Side-chain changes in a minibinder against a Rhizobiaceae response regulatory domain

The target, a response regulatory domain-containing protein from Rhizobiaceae, or possibly one domain of it: MPQKAVVLIVEDEPLIRFDTLDTLENVGHSALEAANADEAMVLFRNHSDLDIVVTDVNMAGSMDGIQLAQRIRAMRPSVRIIITSGVVHLDPMLLPANTIFIRKPYTHEALLASIHEFLA

The starting minibinder, 71 residues long: PPPGLSVPEQIAWLQRYLAFAQSVEAKQIHRLRAMERDGDTDEAKRRRLENYLGKARAAIRSYRAQLRVLQ

Structure prediction before any mutation:
Amino acid sequence: MPQKAVVLIVEDEPLIRFDTLDTLENVGHSALEAANADEAMVLFRNHSDLDIVVTDVNMAGSMDGIQLAQRIRAMRPSVRIIITSGVVHLDPMLLPANTIFIRKPYTHEALLASIHEFLA
Amino acid sequence: PPPGLSVPEQIAWLQRYLAFAQSVEAKQIHRLRAMERDGDTDEAKRRRLENYLGKARAAIRSYRAQLRVLQ
């Protein structure tokens, strides 16, 4: 039986955010959405049941996706993080623990495989 | 496209995002047609799908225009 997760999607591109939300809900995951890191932190603080955060690297606002991931890790070490980027090649050695990188726009299969890996 | 990309990298980025926007357009068209076929009268659902369809079409126009400039 596939495990269900509560996933926070942090993505400023509306089409990607919508498609990601739709993909996760179609397979039975609960999904929350934020357009930037500030909205993401509000949701993160208000939802202690979050299992996974999917965040874009390049976001306008108070912090980028790497900084957001580092802050989430410091606050809740158990939360798993998927970092996405449209163009930046990220060195895996620079990523926090329990973090996976996916290039945008990502396929349904790539996203779901990464989530499955975390839940296995 | 993100700043700092070479022209070939900008083209590749735009092509990927154009293909993605086209897939979103097709999905919403399919869903709207299914609503009509099934007699689904949920007006909030229809408006949401039409809104995303419009956004996908605007993105397609924008990416195509940008590609014309670069190619």

The binder begins with two helices laid against a site of mixed character. Its Phe20, Val24, Gln28, Tyr52 and Ala56 cover a hydrophobic patch formed by target Leu15, Ile16 and Phe18, while its Lys27 and Arg31 reach an acidic edge at target Asp19 and Asp22. To one side, binder Pro2, Arg16 and Tyr17 meet the target around Gly86, Val87 and Arg103 to Pro105. All structures here, and every gain or loss in binding, are computed predictions that no measurement has confirmed.

The first candidate, Y52V, replaces a tyrosine on the binder's second helix that rests against target Phe18. It ranks about level with the starting design and is not kept. The valine variant cannot be placed reliably on the target, so it is unclear why losing the ring makes so little difference.

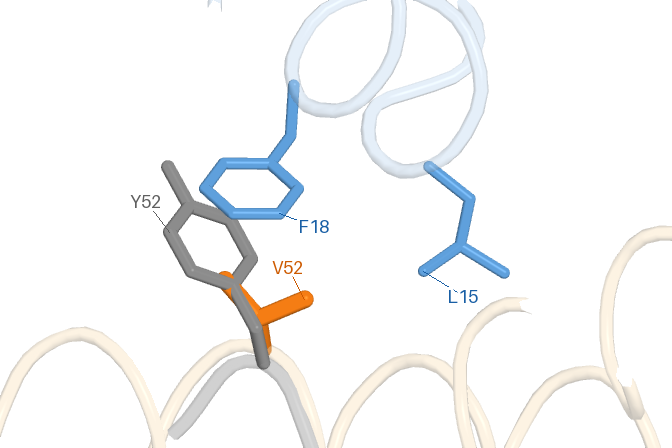
Y52V near target Leu15 and Phe18, with the old side chain in gray, the new one in orange and target residues in blue. Throughout, dashed lines are the polar contacts of just the one model drawn; only those that persist from model to model count as bonds in the text.

K27R and L49N come together. Binder Lys27, on the first helix, forms salt bridges with target Asp19 and Asp22, whereas Leu49, on the second, has no lasting contact with the target. The pair ranks better, and both changes are carried forward. Arg27 pairs with Asp19 and hydrogen bonds to target His108, and Asn49 finds no regular partner. Arginine's broad, charged head may suit this polar edge, but neither change is tested alone, so neither can take the credit.

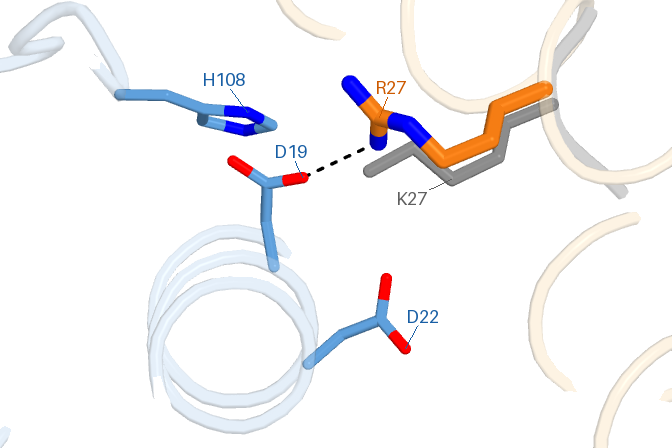
K27R with target Asp19, Asp22 and His108.

Y17Q puts an amide on the first helix in place of a ring that lies against target Ile16, Lys104 and Pro105. This candidate ranks far worse than the best design so far and is dropped. No dependable pose emerges. Lost packing may contribute, with glutamine offering nothing in return, but there are no new contacts to check that against.

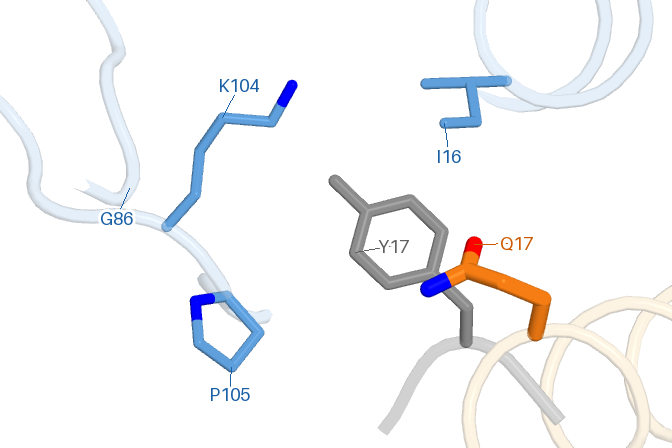
Y17Q with target Ile16, Gly86, Lys104 and Pro105.

R57Q removes a positive charge from a second-helix position that makes no consistent contact with the target. The ranking is essentially unchanged, and Arg57 stays. Glutamine does not engage the target either, which probably explains the indifference.

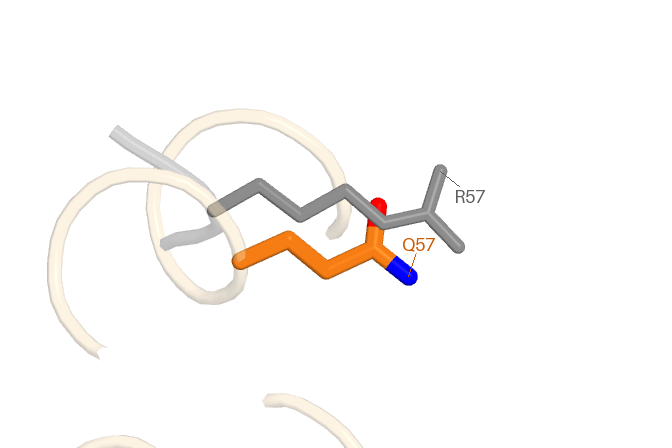
R57Q, with no target residue near enough to draw.

Y17E swaps the binder's tyrosine, still against target Ile16, Lys104 and Pro105, for an acid. It ranks far better and becomes the best design so far. Glu17 itself has no stable target contact, but the whole binder shifts. Its Pro2 leaves target Val87, and its Arg16 loses a hydrogen bond to the backbone of target Gly86 while escaping the like charge of Arg103. Meanwhile binder Arg27 and Arg31 settle onto target Phe18, and Arg27 gains a salt bridge to Asp22. The benefit plausibly comes from this new seating. Removing the ring cannot be enough, since glutamine does that too. The negative charge seems to matter, though the contacts do not show how.

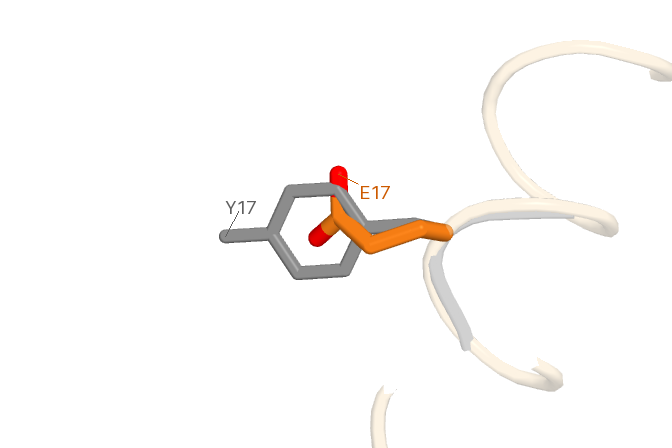
Y17E, with the old binder laid onto the new pose and no target residue close enough to draw.

R27H changes the binder arginine that now leans on target Phe18 and bridges Asp19 and Asp22. The result ranks far worse, so arginine is retained. The pose is uncertain, but histidine is shorter and mostly neutral, and would be expected to serve the aspartates poorly.

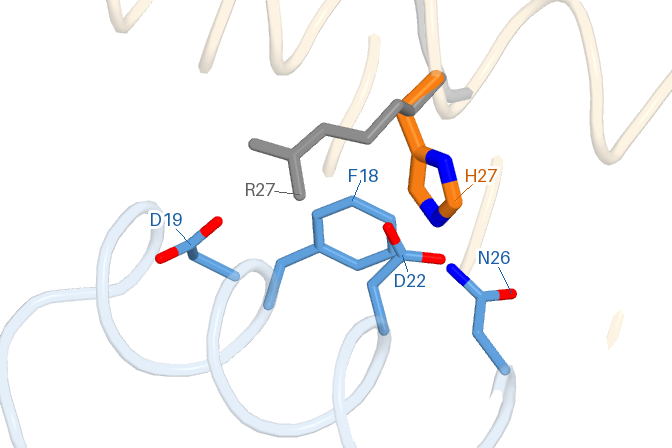
R27H laid onto the earlier design's pose, with target Phe18, Asp19, Asp22 and Asn26.

Next, P8A is combined with R48K. Pro8, early in the binder's first helix, has no settled target contact. Arg48, on the second, lies along target Leu21 and Glu33 and forms salt bridges with Glu25 and Glu33. Together the changes rank far worse, and both are discarded. Without a trustworthy model of the complex, suspicion falls on the lost arginine, although this candidate cannot separate the two.

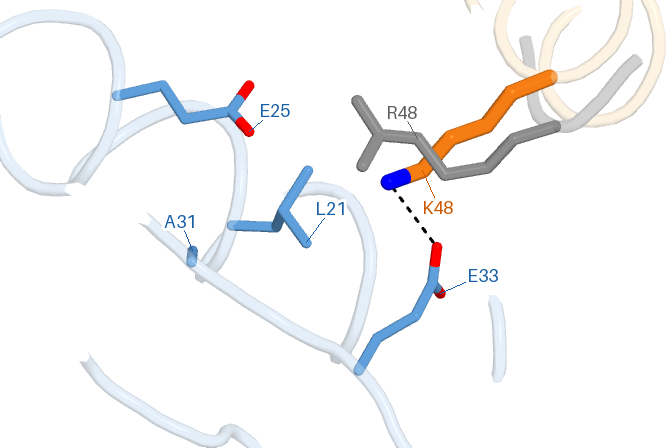
R48K from the paired change, with target Leu21, Glu25, Ala31 and Glu33.

R48K is then made alone, replacing the same contacts with target Leu21, Glu25 and Glu33. It too ranks far worse and is set aside. Again there is no clear pose, so lysine is sufficient to do the damage. Since the charge is preserved, the position probably depends on arginine's reach and its flat guanidinium group, which can share hydrogen bonds between carboxylates.

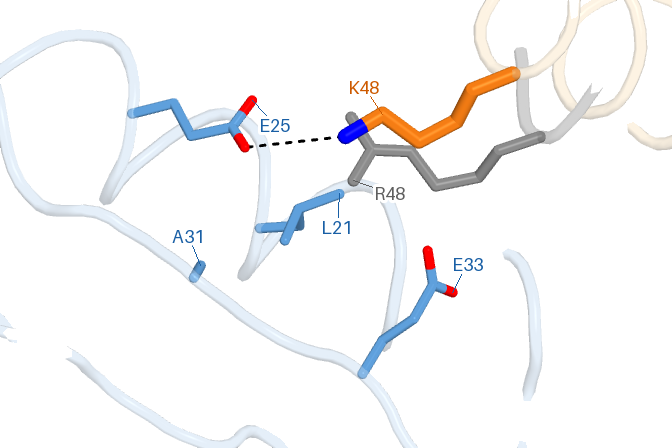
R48K alone, with target Leu21, Glu25, Ala31 and Glu33.

R27Y brings an aromatic ring to where binder Arg27 touches target Phe18 and pairs with Asp19 and Asp22. The candidate ranks much worse and goes no further. Its placement is unresolved. A ring might suit Phe18, but presumably cannot make up for the positive charge beside the aspartates.

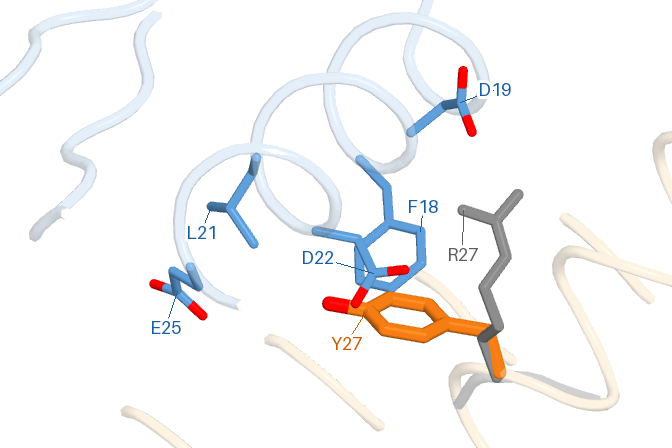
R27Y laid onto the earlier design's pose, with target Phe18, Asp19, Leu21, Asp22 and Glu25.

Q28L alters the neighboring first-helix residue, a glutamine lying against target Phe18. This one ranks better, and leucine joins the best design so far. Leu28 covers the same ring, while binder Arg27 comes off it and keeps its salt bridges. A hydrocarbon side chain is likely a better partner for phenylalanine than an amide that must give up water to sit there.

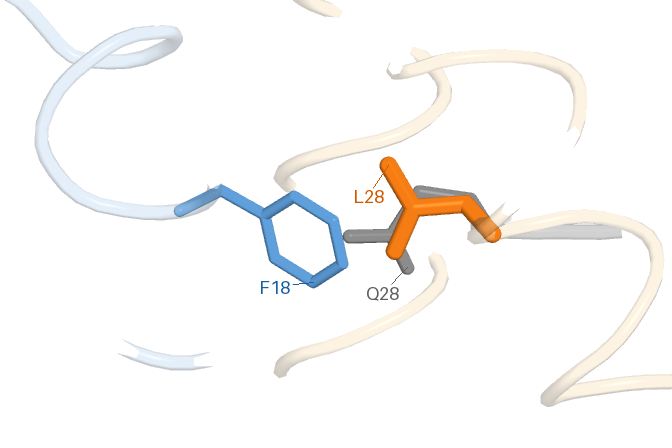
Q28L with target Phe18.

K55V shortens a second-helix lysine that touches target Pro14. It ranks about the same, and lysine remains. Valine contacts target Leu15 as well as Pro14, so extra hydrophobic contact here apparently adds little to predicted binding.

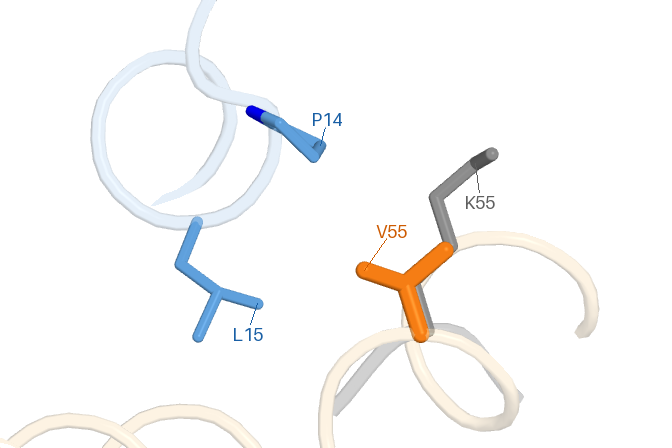
K55V with target Pro14 and Leu15.

L5M falls in the binder's opening loop, where leucine has no persistent hold on the target. The ranking hardly moves, and the change is not adopted. Methionine also stays out of the interface, the likely reason it has no effect.

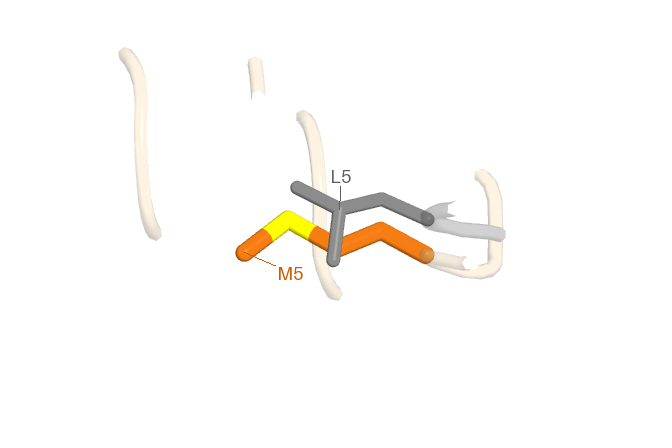
L5M, with no target residue within drawing distance.

R48E and A59L both lie on the second helix. At this stage binder Arg48 rests on target Leu21 and Glu33 and pairs with Glu25, while Ala59 only grazes target Leu15. The combination ranks worse and is left behind. Glu48 still touches Glu33, now setting acid beside acid. Binder Leu59 and Ala56 pack against Leu15, and binder Lys45 picks up the salt bridge to Glu25. Losing arginine is the likelier liability, given the lysine result, and the new contacts may cushion it, but the two changes are not separated.

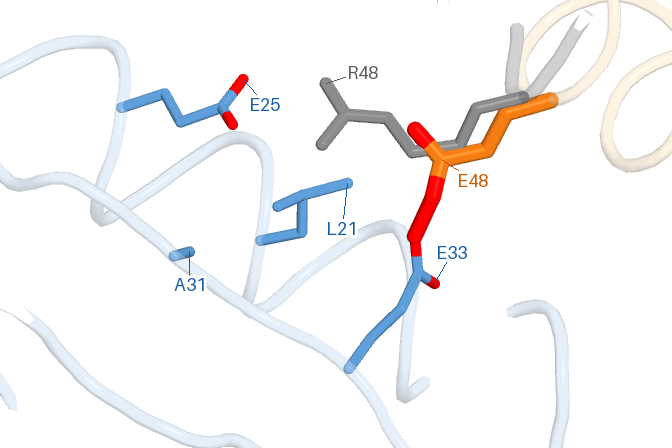
R48E with target Leu21, Glu25, Ala31 and Glu33.

R31S trims a first-helix arginine that lies on target Phe18 and forms salt bridges with Asp22 and Glu25. The candidate ranks on a par with the best design so far, which keeps Arg31. Serine holds none of those contacts, and binder Tyr52 gains one with target Leu21. Perhaps Arg31 is dispensable because binder Arg27 and Arg48 already attend to the same acids.

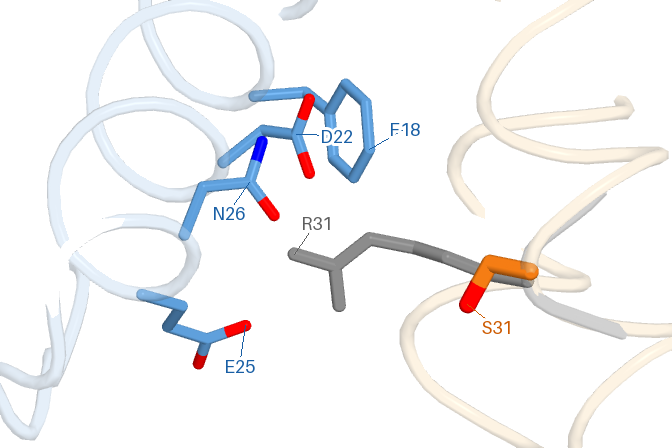
R31S with target Phe18, Asp22, Glu25 and Asn26.

R27Y is tried again, now next to Leu28, with the binder's arginine bridging target Asp19 and Asp22 but no longer touching Phe18. It ranks far worse here as well, and Arg27 stays. This time the contacts can be read: Tyr27 packs against Phe18 and Asp22 and hydrogen bonds to the latter. Binder Ala56 gains contact with target Leu15, but binder Arg31 loses Phe18 and Glu25. A neutral hydrogen bond seems a poor substitute for the salt bridges, which also fits the histidine result.

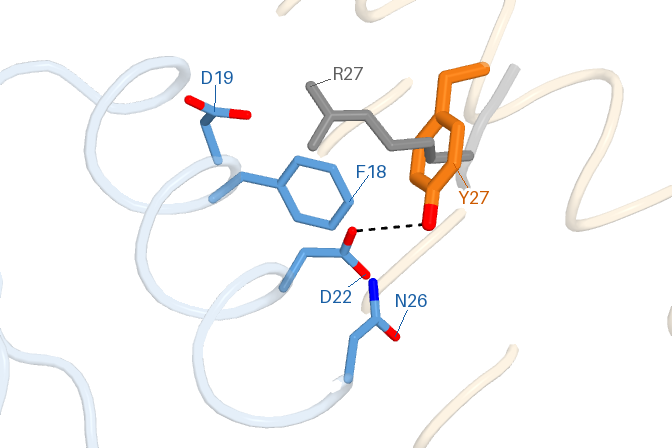
R27Y with target Phe18, Asp19, Asp22 and Asn26.

V24R places a long, charged side chain on the first helix where valine sits against target Leu15 and Phe18. It ranks far worse and is not taken up. Arg24 keeps contact with Leu15 and forms a salt bridge with target Asp19, and binder Arg27 returns to Phe18. However, binder Phe20 loses its packing against target Leu15, Ile16 and Asp19. The arginine probably crowds that ring out, at a cost the new ion pair cannot repay.

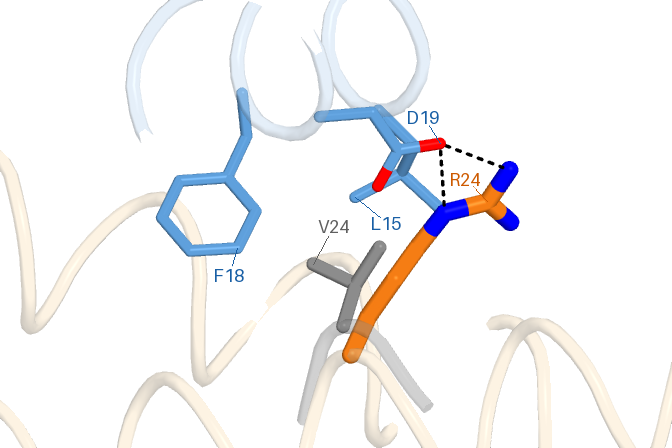
V24R with target Leu15, Phe18 and Asp19.

The best design overall carries Y17E, K27R, Q28L and L49N: PPPGLSVPEQIAWLQRELAFAQSVEARLIHRLRAMERDGDTDEAKRRRNENYLGKARAAIRSYRAQLRVLQ

It ranks far better than the starting design, and its interface is predicted with confidence.

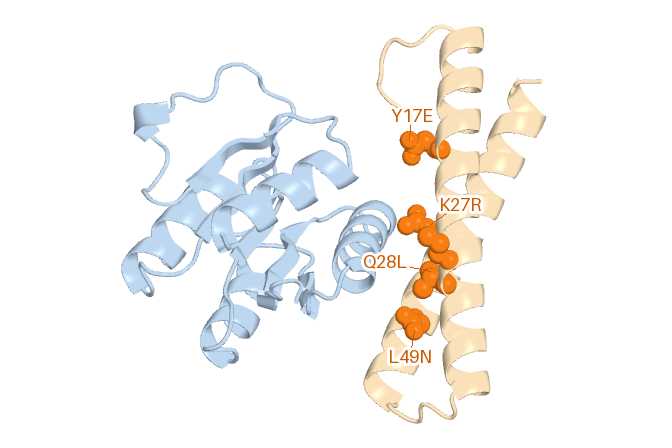
The whole final complex, with the target in pale blue, the binder in pale orange and side chains that differ from the start as orange spheres.

The predictions favor a binder that covers target Leu15, Ile16 and Phe18 with nonpolar side chains: an aromatic Phe20, a compact Val24 and an aliphatic Leu28. Around that patch they favor arginine at binder position 27, facing target Asp19 and Asp22, and at 48, lying across target Leu21 and Glu33 and pairing with Glu25. At binder position 17 they prefer glutamate, apparently for the pose that comes with it.

Binder Arg31, Tyr52 and Lys55 complete the interface, and each could be replaced with little effect on rank. Tyr52, though, was tested only before the pose shifted. It now packs against target Pro14, Phe18 and Glu33 and hydrogen bonds to Arg17 and Glu33, so that tolerance may no longer hold. The binder changes to avoid, by these predictions, are histidine or tyrosine at 27, lysine and probably an acid at 48, glutamine at 17, and arginine at 24, where a new salt bridge comes at the expense of hydrophobic packing.